The target was 5-hydroxyisourate hydrolase from Saccharomycetales yeasts, an enzyme of urate breakdown. The site comprised several strands and adjoining loops, including the C-terminal stretch of the chain. All structures and binding effects described here were computed; none was measured.

The target sequence was: MVDPITCHILDTTLGKPASNVIVQLYHVSDTSETAKIQQFAISRTDNDGRIKNWTFDQNNADNEKYGIQGNQWVKLVPGVYKIKFLTGKYFINQNNNRTFFPYVEIIFQVDDPDEHYHIPLLLSNHSYTTYRGS

The starting design, a 72-residue minibinder, was: DDIALKVLEEMLEREYERLGREKFKKLFELVIEDTEYEGDSDDPFYFNVGGEDYEVAAREYLREMRKVLEEN

Structure prediction before any mutation:
Amino acid sequence: MVDPITCHILDTTLGKPASNVIVQLYHVSDTSETAKIQQFAISRTDNDGRIKNWTFDQNNADNEKYGIQGNQWVKLVPGVYKIKFLTGKYFINQNNNRTFFPYVEIIFQVDDPDEHYHIPLLLSNHSYTTYRGS
Amino acid sequence: DDIALKVLEEMLEREYERLGREKFKKLFELVIEDTEYEGDSDDPFYFNVGGEDYEVAAREYLREMRKVLEEN
Repeated sequence: MVDPITCHILDTTLGKPASNVIVQLYHVSDTSETAKIQQFAISRTDNDGRIKNWTFDQNNADNEKYGIQGNQWVKLVPGVYKIKFLTGKYFINQNNNRTFFPYVEIIFQVDDPDEHYHIPLLLSNHSYTTYRGS
Repeated sequence: DDIALKVLEEMLEREYERLGREKFKKLFELVIEDTEYEGDSDDPFYFNVGGEDYEVAAREYLREMRKVLEEN
């Protein structure tokens, strides 16, 4: 079963999926300067550069509020989210390559909890592209 | 907007030169597949080059990718 938020990373320097990239998900309380940003999930891309399911922090007291029961994402809650790709570690592991991006962060709005939210990232050492996929 | 399109064209040309035709064509096909687009969407594509953020419509991004394939 696929989680309601997924991503797919392609390495456009090498022309292949970006495997074993660490990716983190955060809840963002609002859009103000004082927004509280709390990590609630983490995963790694597979051999196809995809994350379909997440690991959740069992010690997070707000999990049930945000639709997480145990290790299952049972309900997507509308709100503001941040996805963080640890791109610096990826490029170091690939050949100790330099990158302009120690990480890439994308903040996005979930309005309709019944929709699926797919976040592709086309990634090179000095550029990236993102959009809402399907 | 004119600046974003020029930056996009230069970025995609560099990617084509680095990847070659076959890998660039596969990238193009994956972008279409990921979006289920037929090339007509106004939904935004966001891109960053050297720390500067840009935005174009999906149709513009895909049109520029197609243009690179056709011109080479």

In this first baseline, the binder's first two helices lay against target residues including His8, Thr12, Leu14 and Tyr131, while a binder strand paired with the target backbone at Tyr128 and Thr130.

With phenylalanine in place of Glu36, aspartate in place of Tyr46 and isoleucine in place of Val49, the first variant was predicted to be severely detrimental to binding. It had no reliable placement. Glu36 had rested against target Ser134, Tyr46 had paired with and covered target Thr130, and Val49 had only grazed the site. Aspartate, short and poorly suited to strands, may have weakened the pairing.

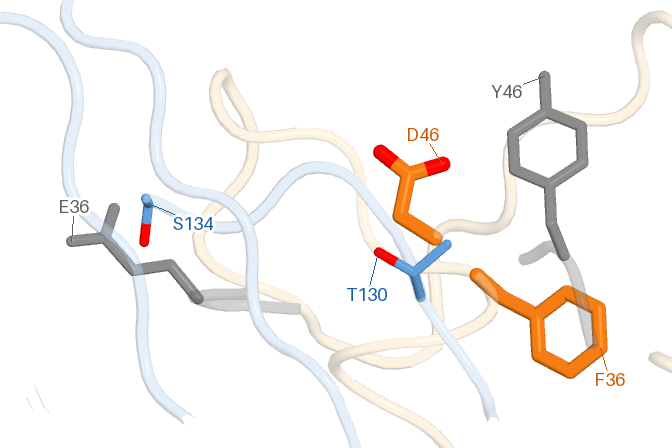
Aspartate for Tyr46 and phenylalanine for Glu36, overlaid on the baseline pose near target Thr130 and Ser134, with old side chains gray, new ones orange and target residues blue. Here and below, any dashes link polar atoms that lie close in one sampled model; only those that persist from model to model count as bonds in the text.

The modelled effect of leucine in place of Thr35, glycine in place of Glu36 and leucine in place of Gly50 was strongly unfavorable. Thr35 had touched target Tyr131, and Gly50 had formed a backbone hydrogen bond with target His126. Glycine permits loop conformations that leucine resists, which might explain why the complex became uncertain.

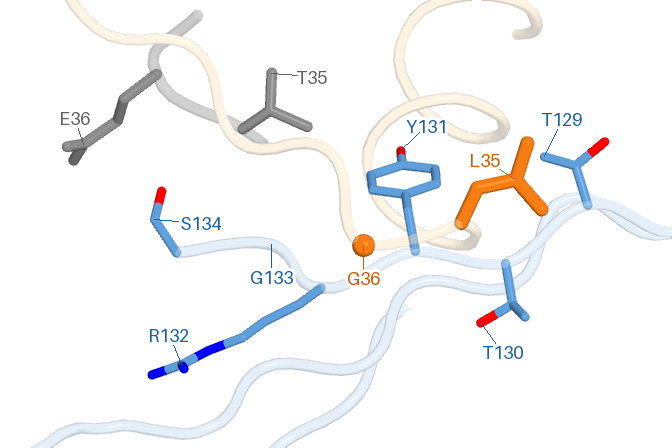
Leucine for Thr35 and glycine for Glu36, overlaid on the baseline pose beside target Tyr131 and Ser134.

Relative to the baseline, a variant with glutamine in place of Glu15, methionine in place of Arg18, glycine in place of Asp34 and leucine in place of Phe45 was expected to bind far worse. Arg18 had hydrogen-bonded to the backbone of target Thr12, Asp34 to target His8, and Phe45 had lain against target Tyr131. Methionine and glycine cannot supply those side-chain bonds, so several losses may have combined.

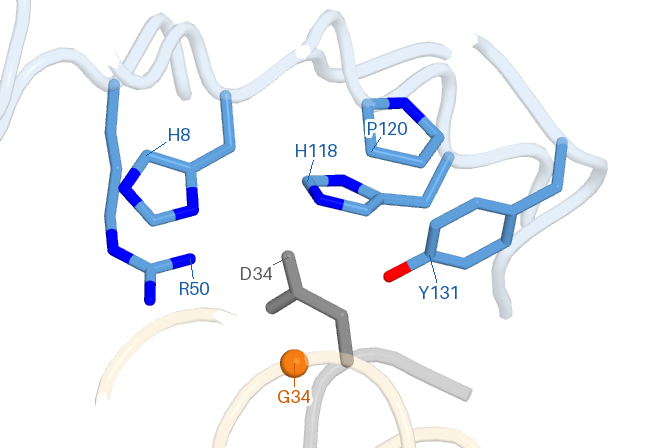
Glycine for Asp34, with target His8, Pro120 and Tyr131.

The next variant carried glycine in place of Arg18, arginine in place of Lys23, valine in place of Phe45 and phenylalanine in place of Tyr46, and was computed to destabilize binding greatly. Lys23 had bonded to the backbone of target Leu14, as arginine also could. Glycine in a helix and a much smaller side chain against target Tyr131 seemed likelier causes, although no dependable complex was available to check.

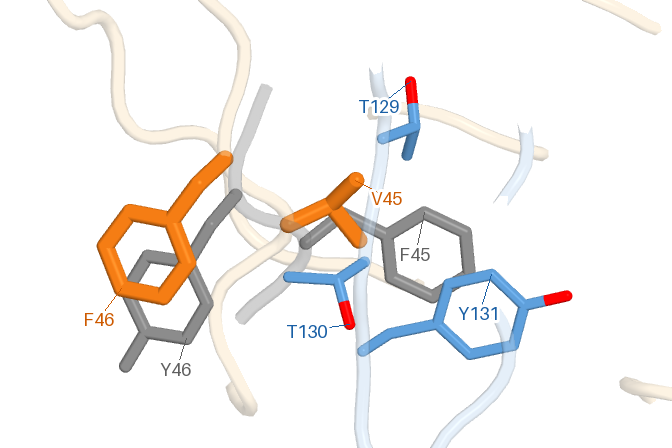
Phenylalanine for Tyr46 and valine for Phe45, overlaid on the baseline pose near target Thr130 and Tyr131.

For phenylalanine in place of Glu36 and tryptophan in place of both Phe47 and Tyr61, the model indicated heavily impaired binding. Phe47 and Tyr61 had converged on target Thr129, the tyrosine through a hydrogen bond. The larger rings may have crowded that spot, and tryptophan lacks the hydroxyl.

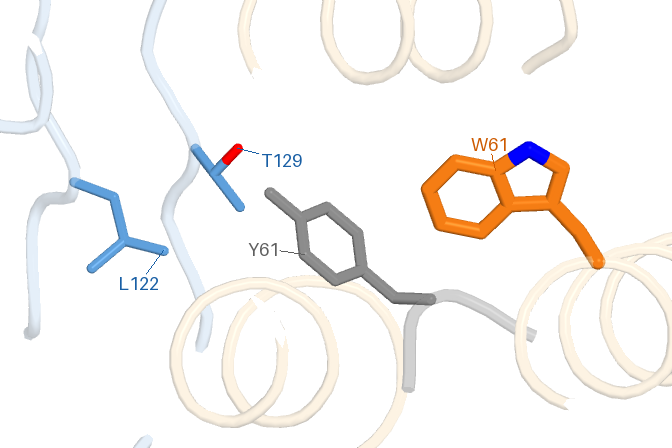
Tryptophan for Tyr61, overlaid on the baseline pose near target Leu122 and Thr129.

As far as predicted binding went, arginine in place of Glu17, isoleucine in place of Val31 and glycine in place of Glu36 were together neutral, and were not retained. Position 17 stayed clear of the target. Ile31 settled against target Leu122 and Tyr131, which valine had only brushed, while Gly36 nearly lost touch with target Ser134. Asp34 gained a hydrogen bond to target Tyr131, but contacts with target Leu10, Thr12 and Pro120 lapsed, perhaps cancelling the gains.

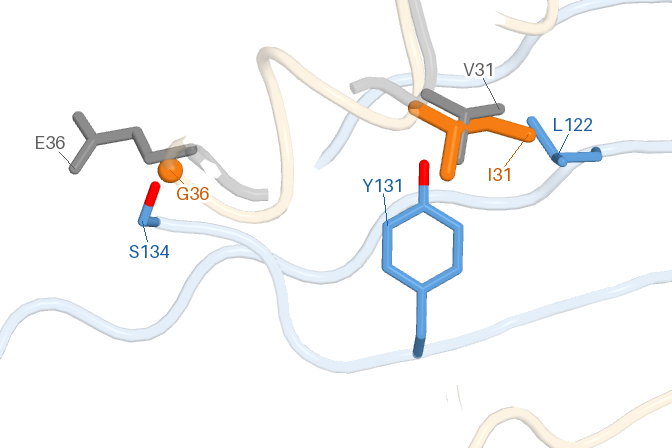
Isoleucine for Val31 and glycine for Glu36, with target Leu122, Tyr131 and Ser134.

The computed effect of alanine in place of Leu27, leucine in place of Asp34 and phenylalanine in place of Tyr37 was highly detrimental. Leu27 had covered target Thr12 and Leu122, whereas Tyr37 had scarcely reached target Arg132. Alanine presumably left a gap, and leucine offered target His8 no polar partner.

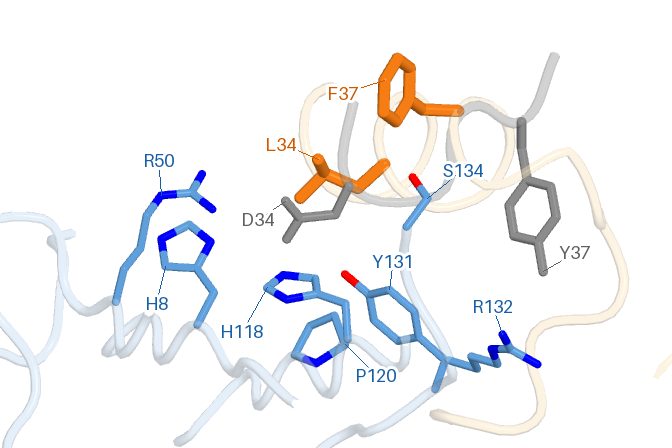
Leucine for Asp34 and phenylalanine for Tyr37, overlaid on the baseline pose near target His8, Tyr131 and Arg132.

With leucine in place of Arg18, histidine in place of Asn48 and threonine in place of Tyr61, the design was predicted to bind much worse than the baseline. Asn48 had paired with target Tyr128 and nestled against it and target Phe101. Histidine may have fitted poorly there, and threonine was probably too short to reach target Thr129.

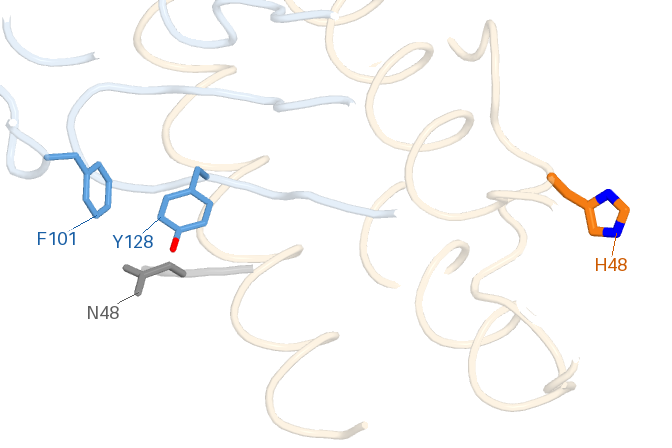
Histidine for Asn48, overlaid on the baseline pose beside target Phe101 and Tyr128.

Lysine in place of Arg18, phenylalanine in place of Leu19, tyrosine in place of Asp34 and phenylalanine in place of Tyr46 gave a variant modelled as sharply destabilizing for binding. Leu19 had rested on target Leu14, and Asp34 had sat among target His8, Pro120 and Tyr131. Large rings may have overfilled either position, but the uncertain placement left this unresolved.

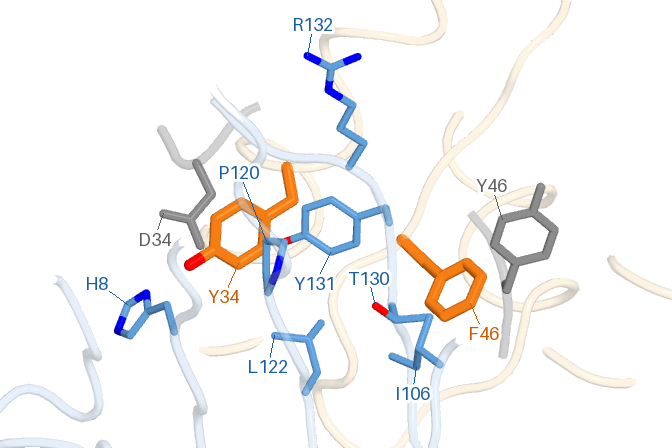
Tyrosine for Asp34 and phenylalanine for Tyr46, overlaid on the baseline pose near target His8, Pro120, Thr130 and Tyr131.

For histidine in place of Asp34, leucine in place of Thr35 and glycine in place of Tyr37, the model indicated improved binding, and this variant became the baseline. His34 kept the bonds to target His8 and Ser134, added one to target Tyr131 and pressed against His8 as well. A compact polar ring plausibly suited these aromatic, hydrogen-bonding neighbors, though the substitutions were not tested separately. Leu35 maintained contact with target Tyr131, and Gly37 gave up only a marginal touch.

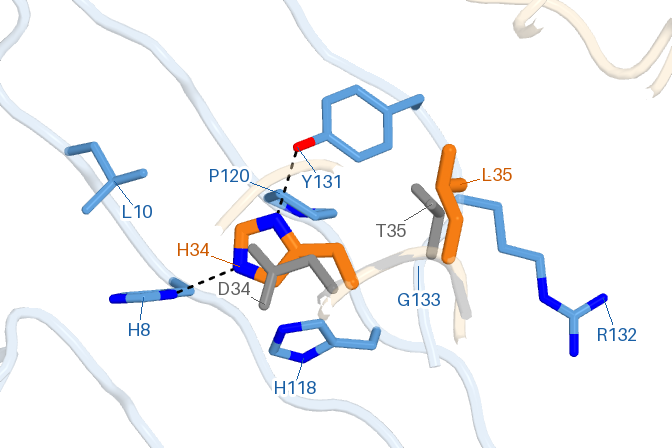
Histidine for Asp34 and leucine for Thr35, with target His8, Pro120 and Tyr131.

In terms of expected binding, asparagine in place of Glu15, aspartate in place of His34 and glycine in place of Glu36 were neutral, and the baseline stood. Asn15 lost the hydrogen bond that Glu15 now made to target Thr12, although Leu19 gained contact there. Asp34 released target His8 but held target Tyr131, and Gly36 bonded to target Ser134 through its backbone. Histidine was thus apparently not essential. Since Leu35 and Gly36 were tolerated together here, Leu50 became the main suspect in the second variant.

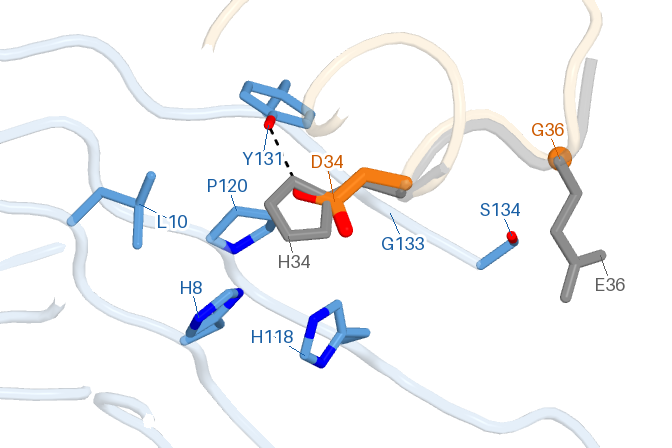
Aspartate for His34 and glycine for Glu36, with target His8, Tyr131 and Ser134.

The predicted effect of isoleucine in place of both Leu27 and Val31, leucine in place of Phe45 and aspartate in place of Glu71 was very unfavorable. Leu27 had spanned target Leu10, Thr12 and Leu122, Val31 and Phe45 had both met target Tyr131, and Glu71 lay outside the interface. Because Ile31 had been tolerated earlier, loss of the Phe45 ring was a plausible cause.

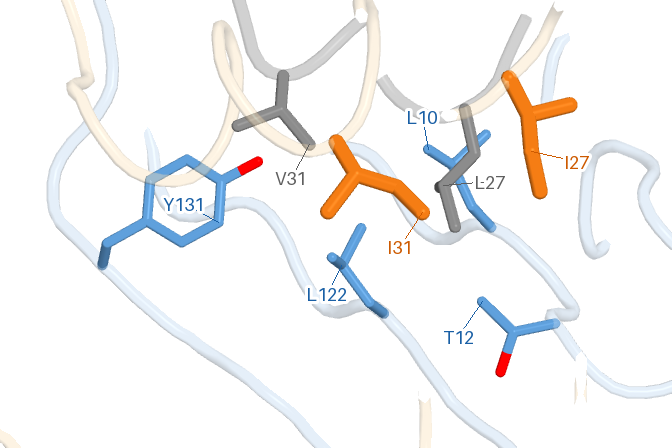
Isoleucine for Leu27 and Val31, overlaid on the baseline pose near target Leu10, Thr12, Leu122 and Tyr131.

Compared with the baseline, a variant with glutamine in place of Arg18, isoleucine in place of both Leu19 and Leu27, and lysine in place of Arg66 was expected to bind better, and it was carried forward. Gln18 preserved contact with target Thr13, while Ile19 extended from target Leu14 to Thr13 and Gly15, suggesting that its branched shape fitted this loop. Ile27 retained only target Thr12, and Lys66 stayed away from the target. Binder Lys23 also reached target Gly15, and binder Glu33 formed a salt bridge with target Arg50. These gains may have outweighed the loss of some hydrogen bonds to target Ser134.

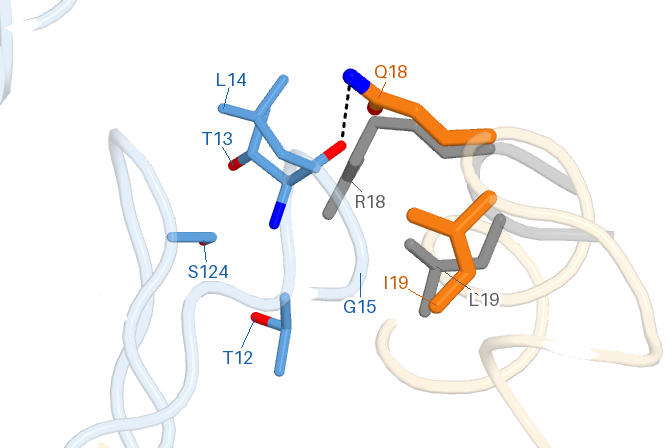
Isoleucine for Leu19 and glutamine for Arg18, with target Thr12, Thr13, Leu14 and Gly15.

A variant bearing aspartate in place of Glu15, histidine in place of Gln18, alanine in place of Val31 and lysine in place of His34 was computed to be profoundly destabilizing for binding. Glu15 had bonded to target Thr12, and His34 had lodged among target His8, His118, Pro120 and Tyr131. Flexible, positive lysine probably suited that niche poorly, and alanine offered Tyr131 less surface than valine.

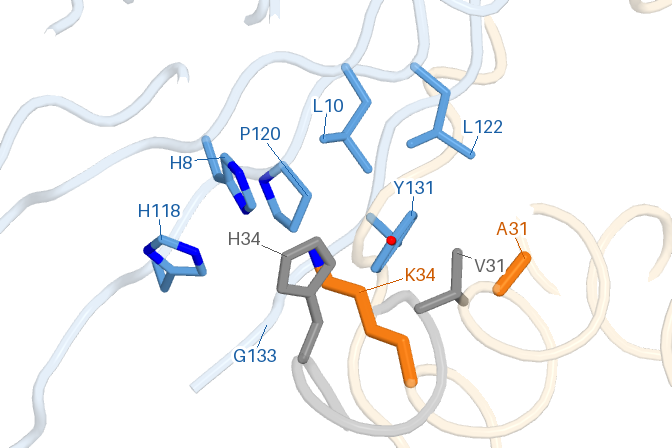
Lysine for His34 and alanine for Val31, overlaid on the baseline pose near target His8, His118, Pro120 and Tyr131.

For leucine in place of Pro44, tryptophan in place of Phe45 and isoleucine in place of Gly51, the model pointed to greatly impaired binding. Pro44 and Gly51 had only skirted the target, so their contacts explained little. Their replacement may have distorted the strand and loop, or tryptophan may have been too large beside target Tyr131.

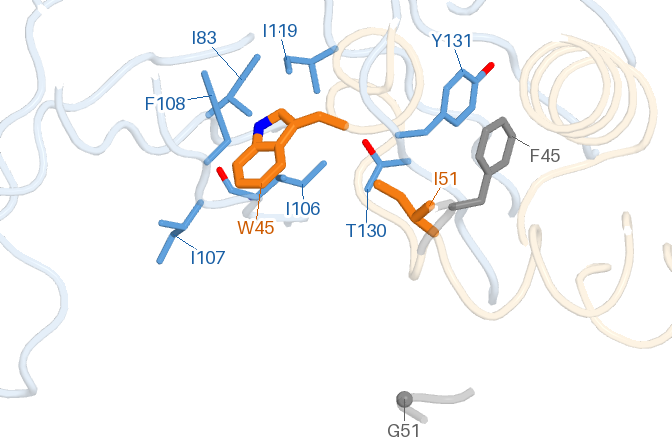
Tryptophan for Phe45 and isoleucine for Gly51, overlaid on the baseline pose with target residues including Thr130 and Tyr131.

For predicted binding, methionine in place of Ile19, lysine in place of Glu36, aspartate in place of Tyr46 and glycine in place of Asn48 were severely detrimental. Ile19 had covered target Thr13 to Gly15, and Glu36 had touched target Ser134. Tyr46 and Asn48 had both paired with the target strand, and installing poor strand formers at both may have undone that pairing.

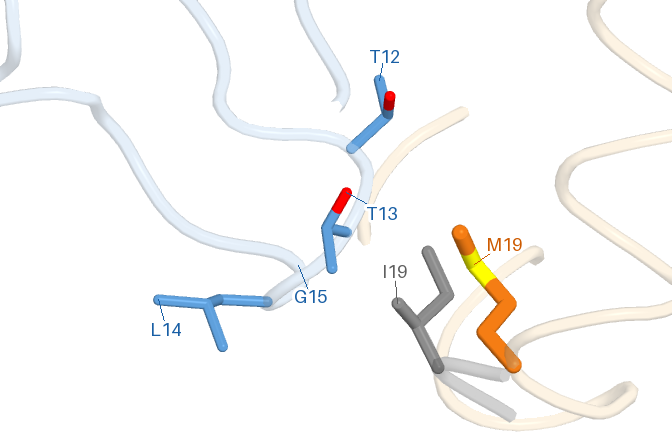
Methionine for Ile19, with target Thr12, Thr13, Leu14 and Gly15.

The best design overall therefore combined Gln18, Ile19, Ile27, His34, Leu35, Gly37 and Lys66. It had a confidently modelled interface and was predicted to bind better than the starting design.

Its sequence was: DDIALKVLEEMLEREYEQIGREKFKKIFELVIEHLEGEGDSDDPFYFNVGGEDYEVAAREYLREMKKVLEEN

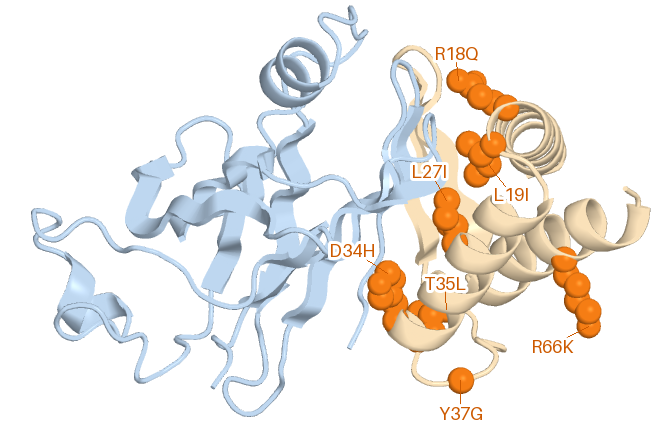
The final complex, with the target pale blue, the binder pale orange and side chains differing from the start as orange spheres.

Although the substitutions were always tested in groups, the predictions favored a binder strand paired with the target's C-terminal stretch. That arrangement used Phe45 against target Tyr131, Tyr46 and Asn48 for backbone pairing, Gly50 at target His126, and Phe47 and Tyr61 at target Thr129. On the helices, they favored histidine or aspartate at position 34, near target His8 and Tyr131, with medium aliphatic side chains at 27, 31 and 35. The target loop around Thr13 was best served by Gln18, Ile19 and Lys23, and target Arg50 by an acidic partner at 33. Position 36 tolerated glycine. The predictions disfavored variants that altered the strand or its flanking glycines, replaced Tyr61, reduced 27 or 31 to alanine, or placed glycine, leucine, tyrosine or lysine at 34.